The C-terminal domain of the Lachnospiraceae sporulation initiation factor Spo0A poses a problem of mixed chemistry. At this site its helices expose aliphatic and aromatic side chains among charged and polar ones, so a binder has to cover a greasy surface without stranding groups that would rather stay in water. Our binder is a helical miniprotein of 67 residues.

Target sequence: MDRKRAKEIIKAIAKREGKDEKVIREEMKEAINTGYMNAGKQEIWVDLFGANHIPDPEEFIMRISSRVKGEYEVRRMIF

Starting binder sequence: SVEERFAEILGALRRQVREGILNAKQFEIFKEVLGELLEDEGLTEDQKRKVKALLDEIAREAERLDQ

Modelled complex:
Amino acid sequence: MDRKRAKEIIKAIAKREGKDEKVIREEMKEAINTGYMNAGKQEIWVDLFGANHIPDPEEFIMRISSRVKGEYEVRRMIF
Amino acid sequence: SVEERFAEILGALRRQVREGILNAKQFEIFKEVLGELLEDEGLTEDQKRKVKALLDEIAREAERLDQ
């Protein structure tokens, strides 16, 4: 999944919620930041995004999509 | 499988809810994202129903813990 498709998913959420896309983005940023800004971050978040990187909404969607599809970016591309 | 990988992510989120890291409002954002991805991944309707039921269960648990 690329950023363009991730943006389309954010738009779909906004439409379903009856909210402006900007509001949905801000709500996502808040939730991601809260769940991620913990010194003892859980291994799944570290595995998805790295220990010191808080993803933007599109990155969050892209990484979760790749995880559930079994599409690991760099490690799976190397022989 | 895709269903099992969804369940893995949901298990991690459930732990964060139970530990008080995520509240109900925050989990609802994750639920909406996972719901959109779920429709996009080629799961059967029965598989989607099972994952959605787990999403709803965690959301109810988060609401109870917020009180």

Every structure and outcome here is a model's prediction, plausible but untested by experiment. Each variant carries two binder mutations and is compared with the parent sequence, meaning the best design up to that point.

## Variant 1: positions 30 and 37

F30Y with L37K is computed to be strongly unfavorable. In the parent sequence, F30 rests against target A31, I32 and F60, and L37 against target M1 and I64. The variant has no reliable pose, but a hydroxyl and a charge would both plausibly be costly to bury among such nonpolar partners.

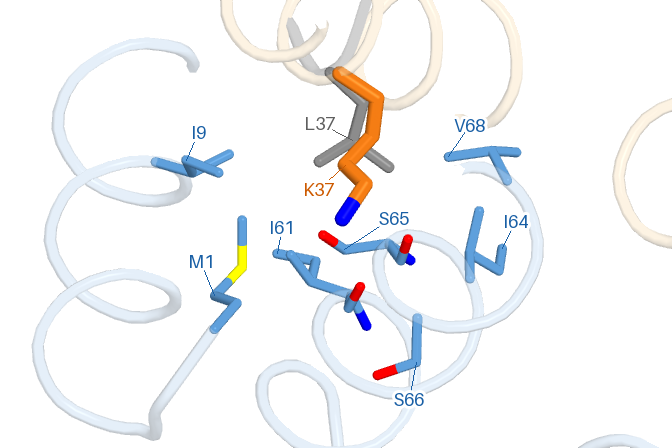
L37K laid onto the earlier design's pose, with the old side chain gray, the new one orange, and target residues including M1, I61 and I64 blue. These views use one predicted model apiece and draw its polar contacts as dashes; a bond that most other predictions lack is treated as absent in the text.

## Variant 2: positions 26 and 36

With Q26L and E36W, computed binding goes down sharply. Binder Q26 normally hydrogen-bonds to target T34, and E36 forms a salt bridge with target R16. Neither replacement can reproduce its predecessor's interaction, which may be why the model cannot place this binder with confidence.

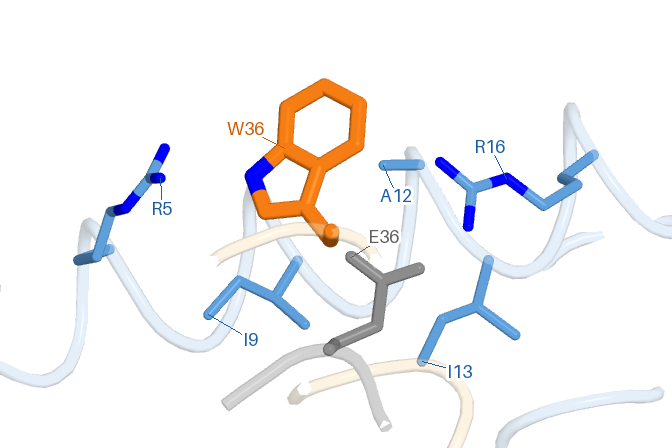
E36W beside target I9, A12, I13 and R16.

## Variant 3: positions 2 and 22

V2I and L22Q make the design much less likely to bind, by the model. V2 only grazes target V68, and loop residue L22 scarcely reaches target A31 and G35. No dependable pose emerges, and such marginal contacts do not explain why.

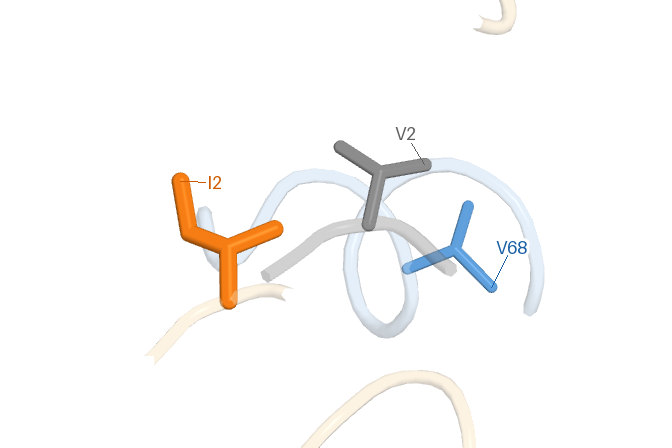
V2I near target V68, laid onto the earlier design's pose.

## Variant 4: positions 34 and 37

The pair L34F and L37I is predicted to be helpful. On the binder's second helix, F34 keeps the leucine's contact with target I64, while I37 leaves target M1 and lies against I61, I64 and S65. Binder I9 also reaches target I64. The new shapes probably fit this hydrophobic stretch better, though their contributions cannot be separated. Both mutations enter the parent sequence.

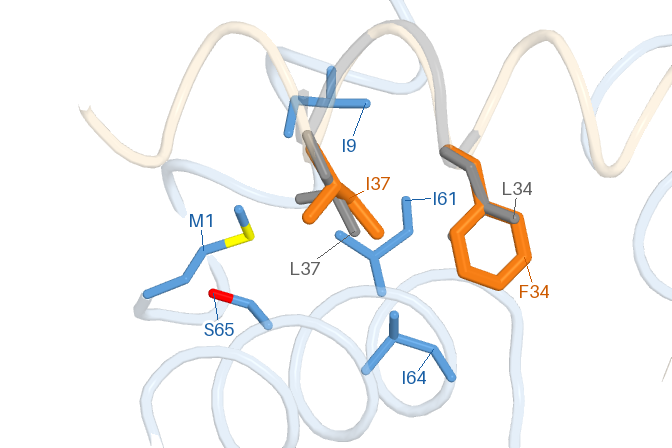
L37I and L34F with target M1, I61, I64 and S65.

## Variant 5: positions 15 and 40

Computed binding goes down with R15Y and D40W. The tyrosine settles against target Q42, which the arginine hardly touched. In the binder's loop, W40 lies against target M1 and R5 but forfeits the aspartate's salt bridge to that arginine. The added packing may not repay the lost charge pair.

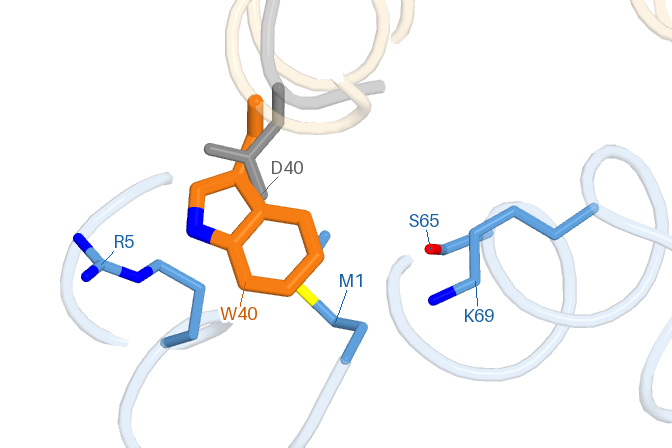
D40W among target M1, R5, S65 and K69.

## Variant 6: positions 33 and 40

V33L together with D40G is computed to be unfavorable. L33 adds target I61 to the valine's partners, M28 and F60, but G40 gives up both target M1 and the salt bridge to target R5. That bridge is again a suspect, although a looser loop or crowding at position 33 could also matter.

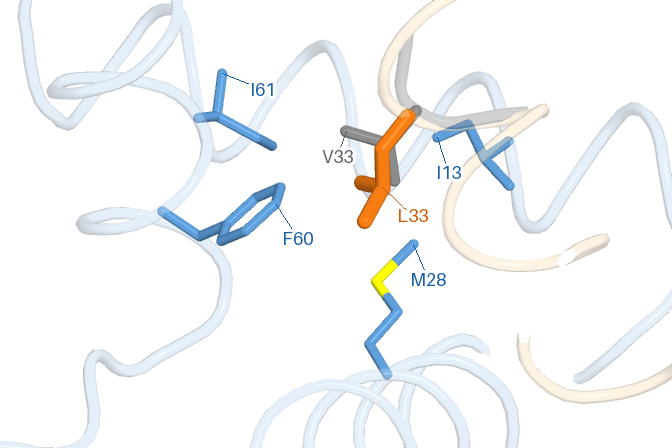
V33L facing target M28, F60 and I61.

## Variant 7: positions 32 and 43

With E32L and L43Y, computed binding goes up. Binder E32 paired with target R16 but also sat near the like charge of target E17. Leucine gives up both the bridge and the repulsion, and packs against target I13 and E17. Meanwhile Y43 reaches target K69, where L43 had no lasting contact. Either change could account for the gain, and both are carried forward.

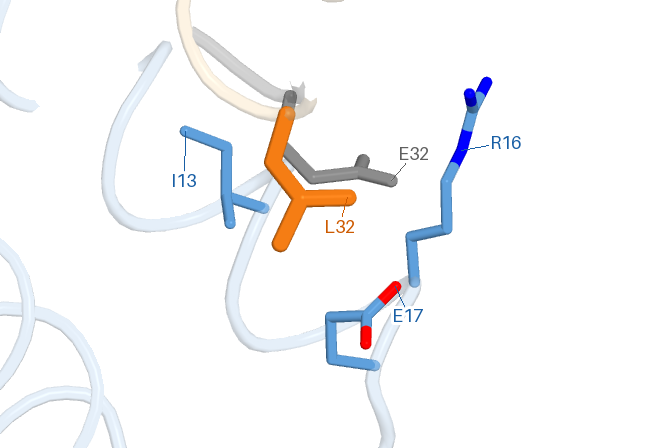
E32L next to target I13, R16 and E17.

## Variant 8: positions 30 and 34

Combining F30Y and F34D is predicted to be very harmful. Y30 hydrogen-bonds to the backbone of target A31 but loses target I32, D34 all but lets go of target I64, and the binder shifts. A carboxylate facing an isoleucine probably sheds water for no return, and one new hydrogen bond seems poor compensation.

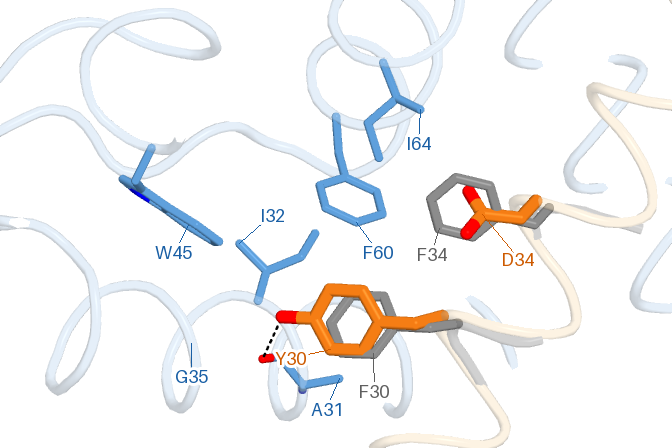
F30Y and F34D with target A31, I32, F60 and I64.

## Variant 9: positions 16 and 43

By the model, a design carrying Q16H and Y43I is less likely to bind. On the binder's first helix, histidine exchanges the glutamine's hydrogen bond to the target G35 backbone for bonds to target Q42 and W45. I43 still touches target K69, but binder E41 loses its packing there. The backbone bond or the aromatic ring may be worth more than the new contacts.

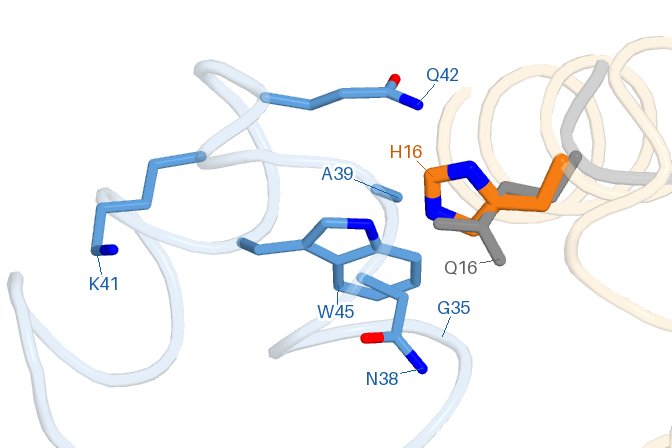
Q16H near target G35, A39, Q42 and W45.

## Variant 10: positions 6 and 36

F6M plus E36W is computed to be unfavorable. M6 contacts target V68 just as the phenylalanine did. W36 spreads over target I9, A12, I13 and R16, but without the glutamate's salt bridge to R16. This suggests that matching charge matters more here than covering surface.

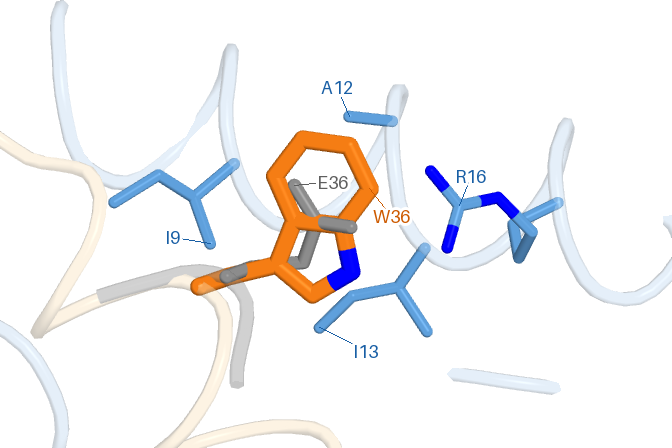
E36W against target I9, A12, I13 and R16.

## Variant 11: positions 16 and 33

Q16L and V33Y send computed binding far down. L16 touches target N38, and its side chain cannot hydrogen-bond to the target G35 backbone. Y33 leaves target F60 and extends to I10, I13 and I24, while binder F30 loses target I32. The large ring may be disturbing the way the second helix sits.

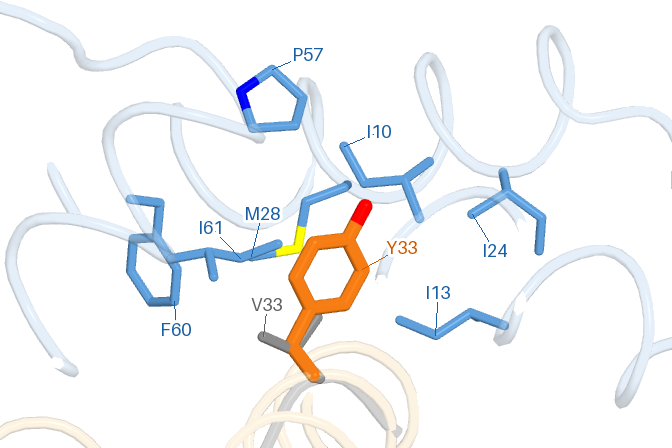
V33Y among target I10, I13, I24, M28, F60 and I61.

## Variant 12: positions 2 and 36

The mutations V2F and E36N are predicted to be harmful together. F2 makes fuller contact with target V68, and N36 stays against target I13, but the salt bridge to target R16 becomes a hydrogen bond from a neutral amide. The missing charge is the likelier cause, consistent with both E36W variants.

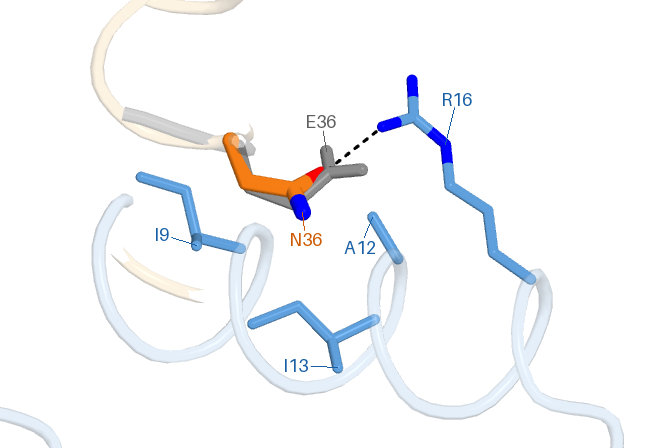
E36N beside target I13 and R16.

## Variant 13: positions 15 and 28

R15E with E28K is computed to be favorable. Neither original residue holds a steady contact. Now K28 forms a salt bridge with target E17, while E15 merely brushes target Q42. Binder Q16 also gains hydrogen bonds to target W45 and the N38 backbone, and binder F30 reaches W45. The new charge pair is the simplest explanation, though E15 may contribute indirectly. Both join the parent sequence.

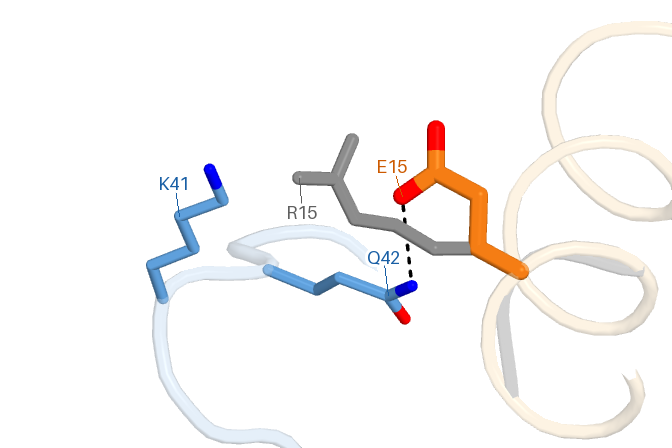
R15E near target K41 and Q42.

## Variant 14: positions 16 and 30

Introducing Q16M and F30I lowers computed binding. Methionine loses the glutamine's hydrogen bonds to target G35, N38 and W45. I30 retains only target A31, whereas the phenyl ring also spanned I32, W45 and F60. Both changes appear to loosen the hold around that tryptophan.

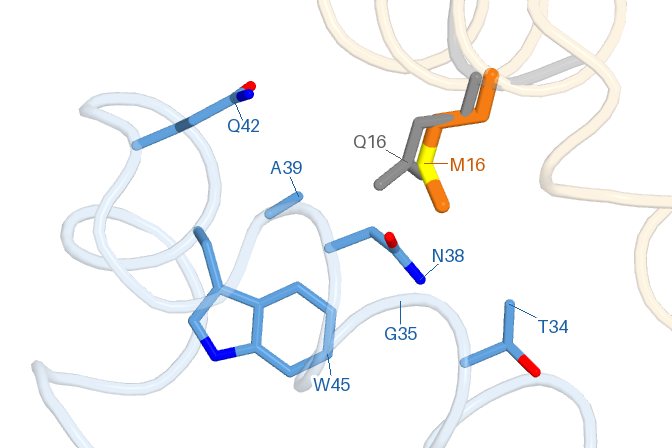
Q16M with target G35, N38, A39 and W45.

## Variant 15: positions 26 and 30

With Q26Y and F30V, the model finds binding far less likely. Y26 lies against target E30 and A31 without the hydrogen bond to target T34, and V30 has no persistent contact at all. Valine is presumably too short to reach the hydrophobic surface that phenylalanine covers.

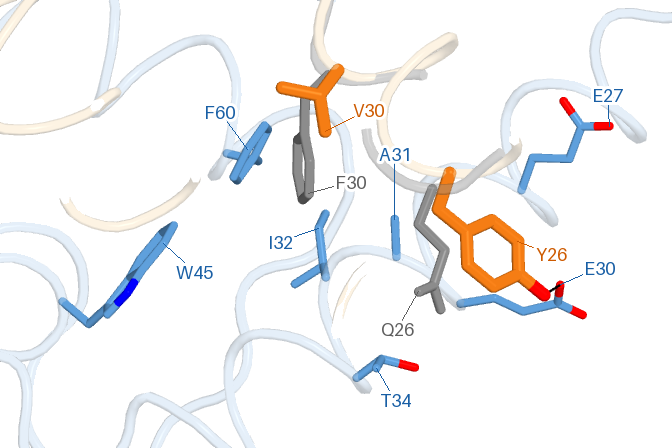
Q26Y and F30V with target E30, A31, T34, W45 and F60.

## Variant 16: positions 33 and 43

V33I alongside Y43W is predicted to be harmful. Each larger residue keeps the same target partners, M28 and F60 for position 33 and V68 and K69 for position 43, so the local contacts offer no explanation. Farther away, binder Q16 loses its bonds to target N38 and W45, perhaps because the extra bulk reseats the binder.

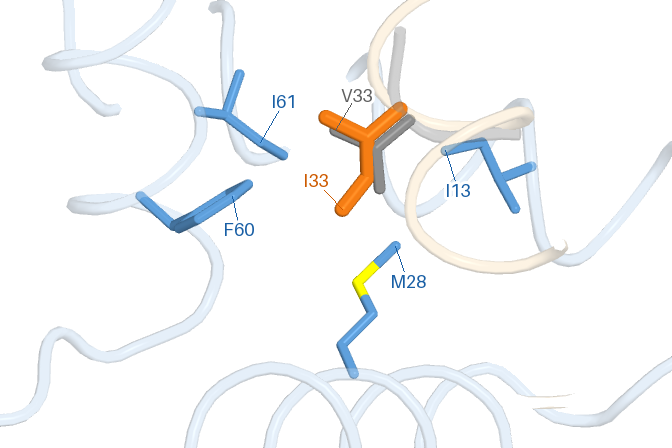
V33I facing target I13, M28, F60 and I61.

## Variant 17: positions 16 and 43

Computed binding drops steeply with Q16M and Y43L. M16 packs against target G35 and W45 but lacks the amide's hydrogen bonds. Returning position 43 to leucine releases target V68 and K69, and binder E41 loses its backbone hydrogen bond with K69. Weakening two separate parts of the interface may explain the size of the fall.

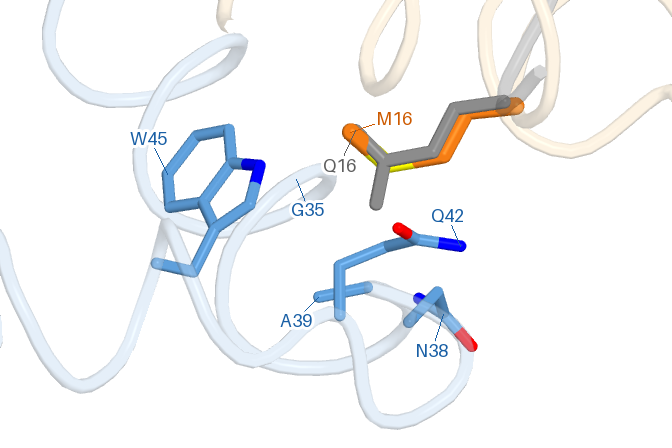
Q16M beside target G35, N38 and W45.

## Variant 18: positions 16 and 37

Pairing Q16M with I37L is computed to be unfavorable. Methionine touches target G35, A39, Q42 and W45, again without hydrogen bonds. The restored L37 turns to target M1, leaving I61 and I64. Nonpolar contact seems a poor substitute for the amide, though the reversion may share the blame.

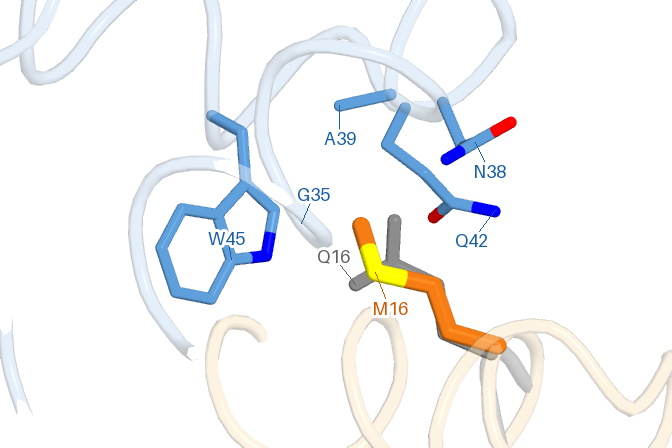
Q16M among target G35, A39, Q42 and W45.

## Variant 19: positions 12 and 43

A12L and Y43L are together predicted to be severely harmful. L12 still meets target I44, but the backbone hydrogen bond with target Q42 disappears, as does the salt bridge from binder E8 to target R67. L43 again fails to hold target V68 and K69. Both Y43L variants fare very poorly, which points to the tyrosine without isolating it.

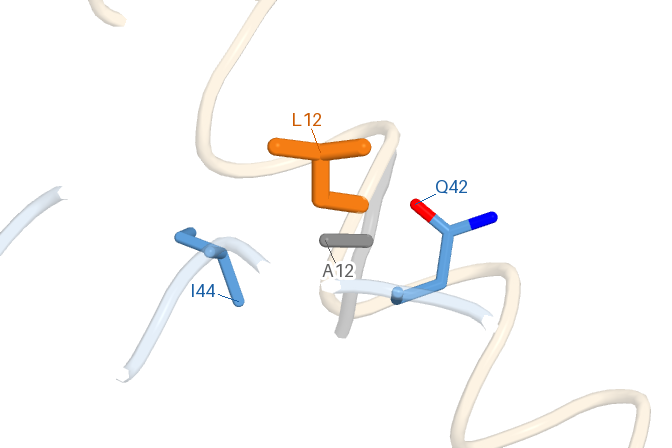
A12L next to target Q42 and I44.

## What this target wants

The best design overall is variant 13, which carries L34F, L37I, E32L, L43Y, R15E and E28K. By the model it is far more likely to bind than the starting sequence, and its interface is predicted with confidence.

Final binder sequence: SVEERFAEILGALREQVREGILNAKQFKIFKLVFGEILEDEGYTEDQKRKVKALLDEIAREAERLDQ

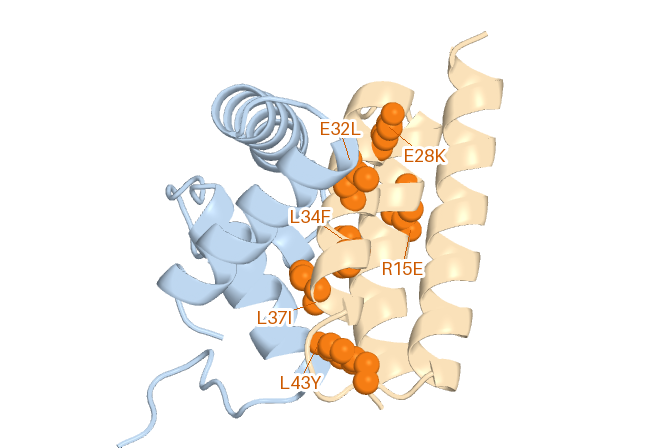
The whole final complex, with the target pale blue, the binder pale orange, and side chains that differ from the start as orange spheres.

Because the mutations come in pairs, preferences at single positions are inferences. The predictions favor a closely fitted hydrophobic face on the binder's second helix: phenylalanine at 30 against target A31, I32, W45 and F60, a small valine at 33 against target M28 and F60, and F34 and I37 around target I64. Variants that put charge or a hydroxyl on this face, shrink position 30 or enlarge position 33 all lose ground.

Around that core, the predictions favor complementary charge, with binder K28 opposite target E17, E36 opposite target R16, and D40 opposite target R5 and K69. Position 32, also near target E17, appears better as leucine than as an acid.

They also favor glutamine at 16 and 26, for hydrogen bonds to the target's backbone, W45 and T34, along with a small residue at 12 and tyrosine at 43 over target V68 and K69. The trade to avoid is giving up the polar interactions at 16, 26, 36 or 40 for hydrophobic bulk, since computed binding goes down in those variants even when the new side chain touches more of the target.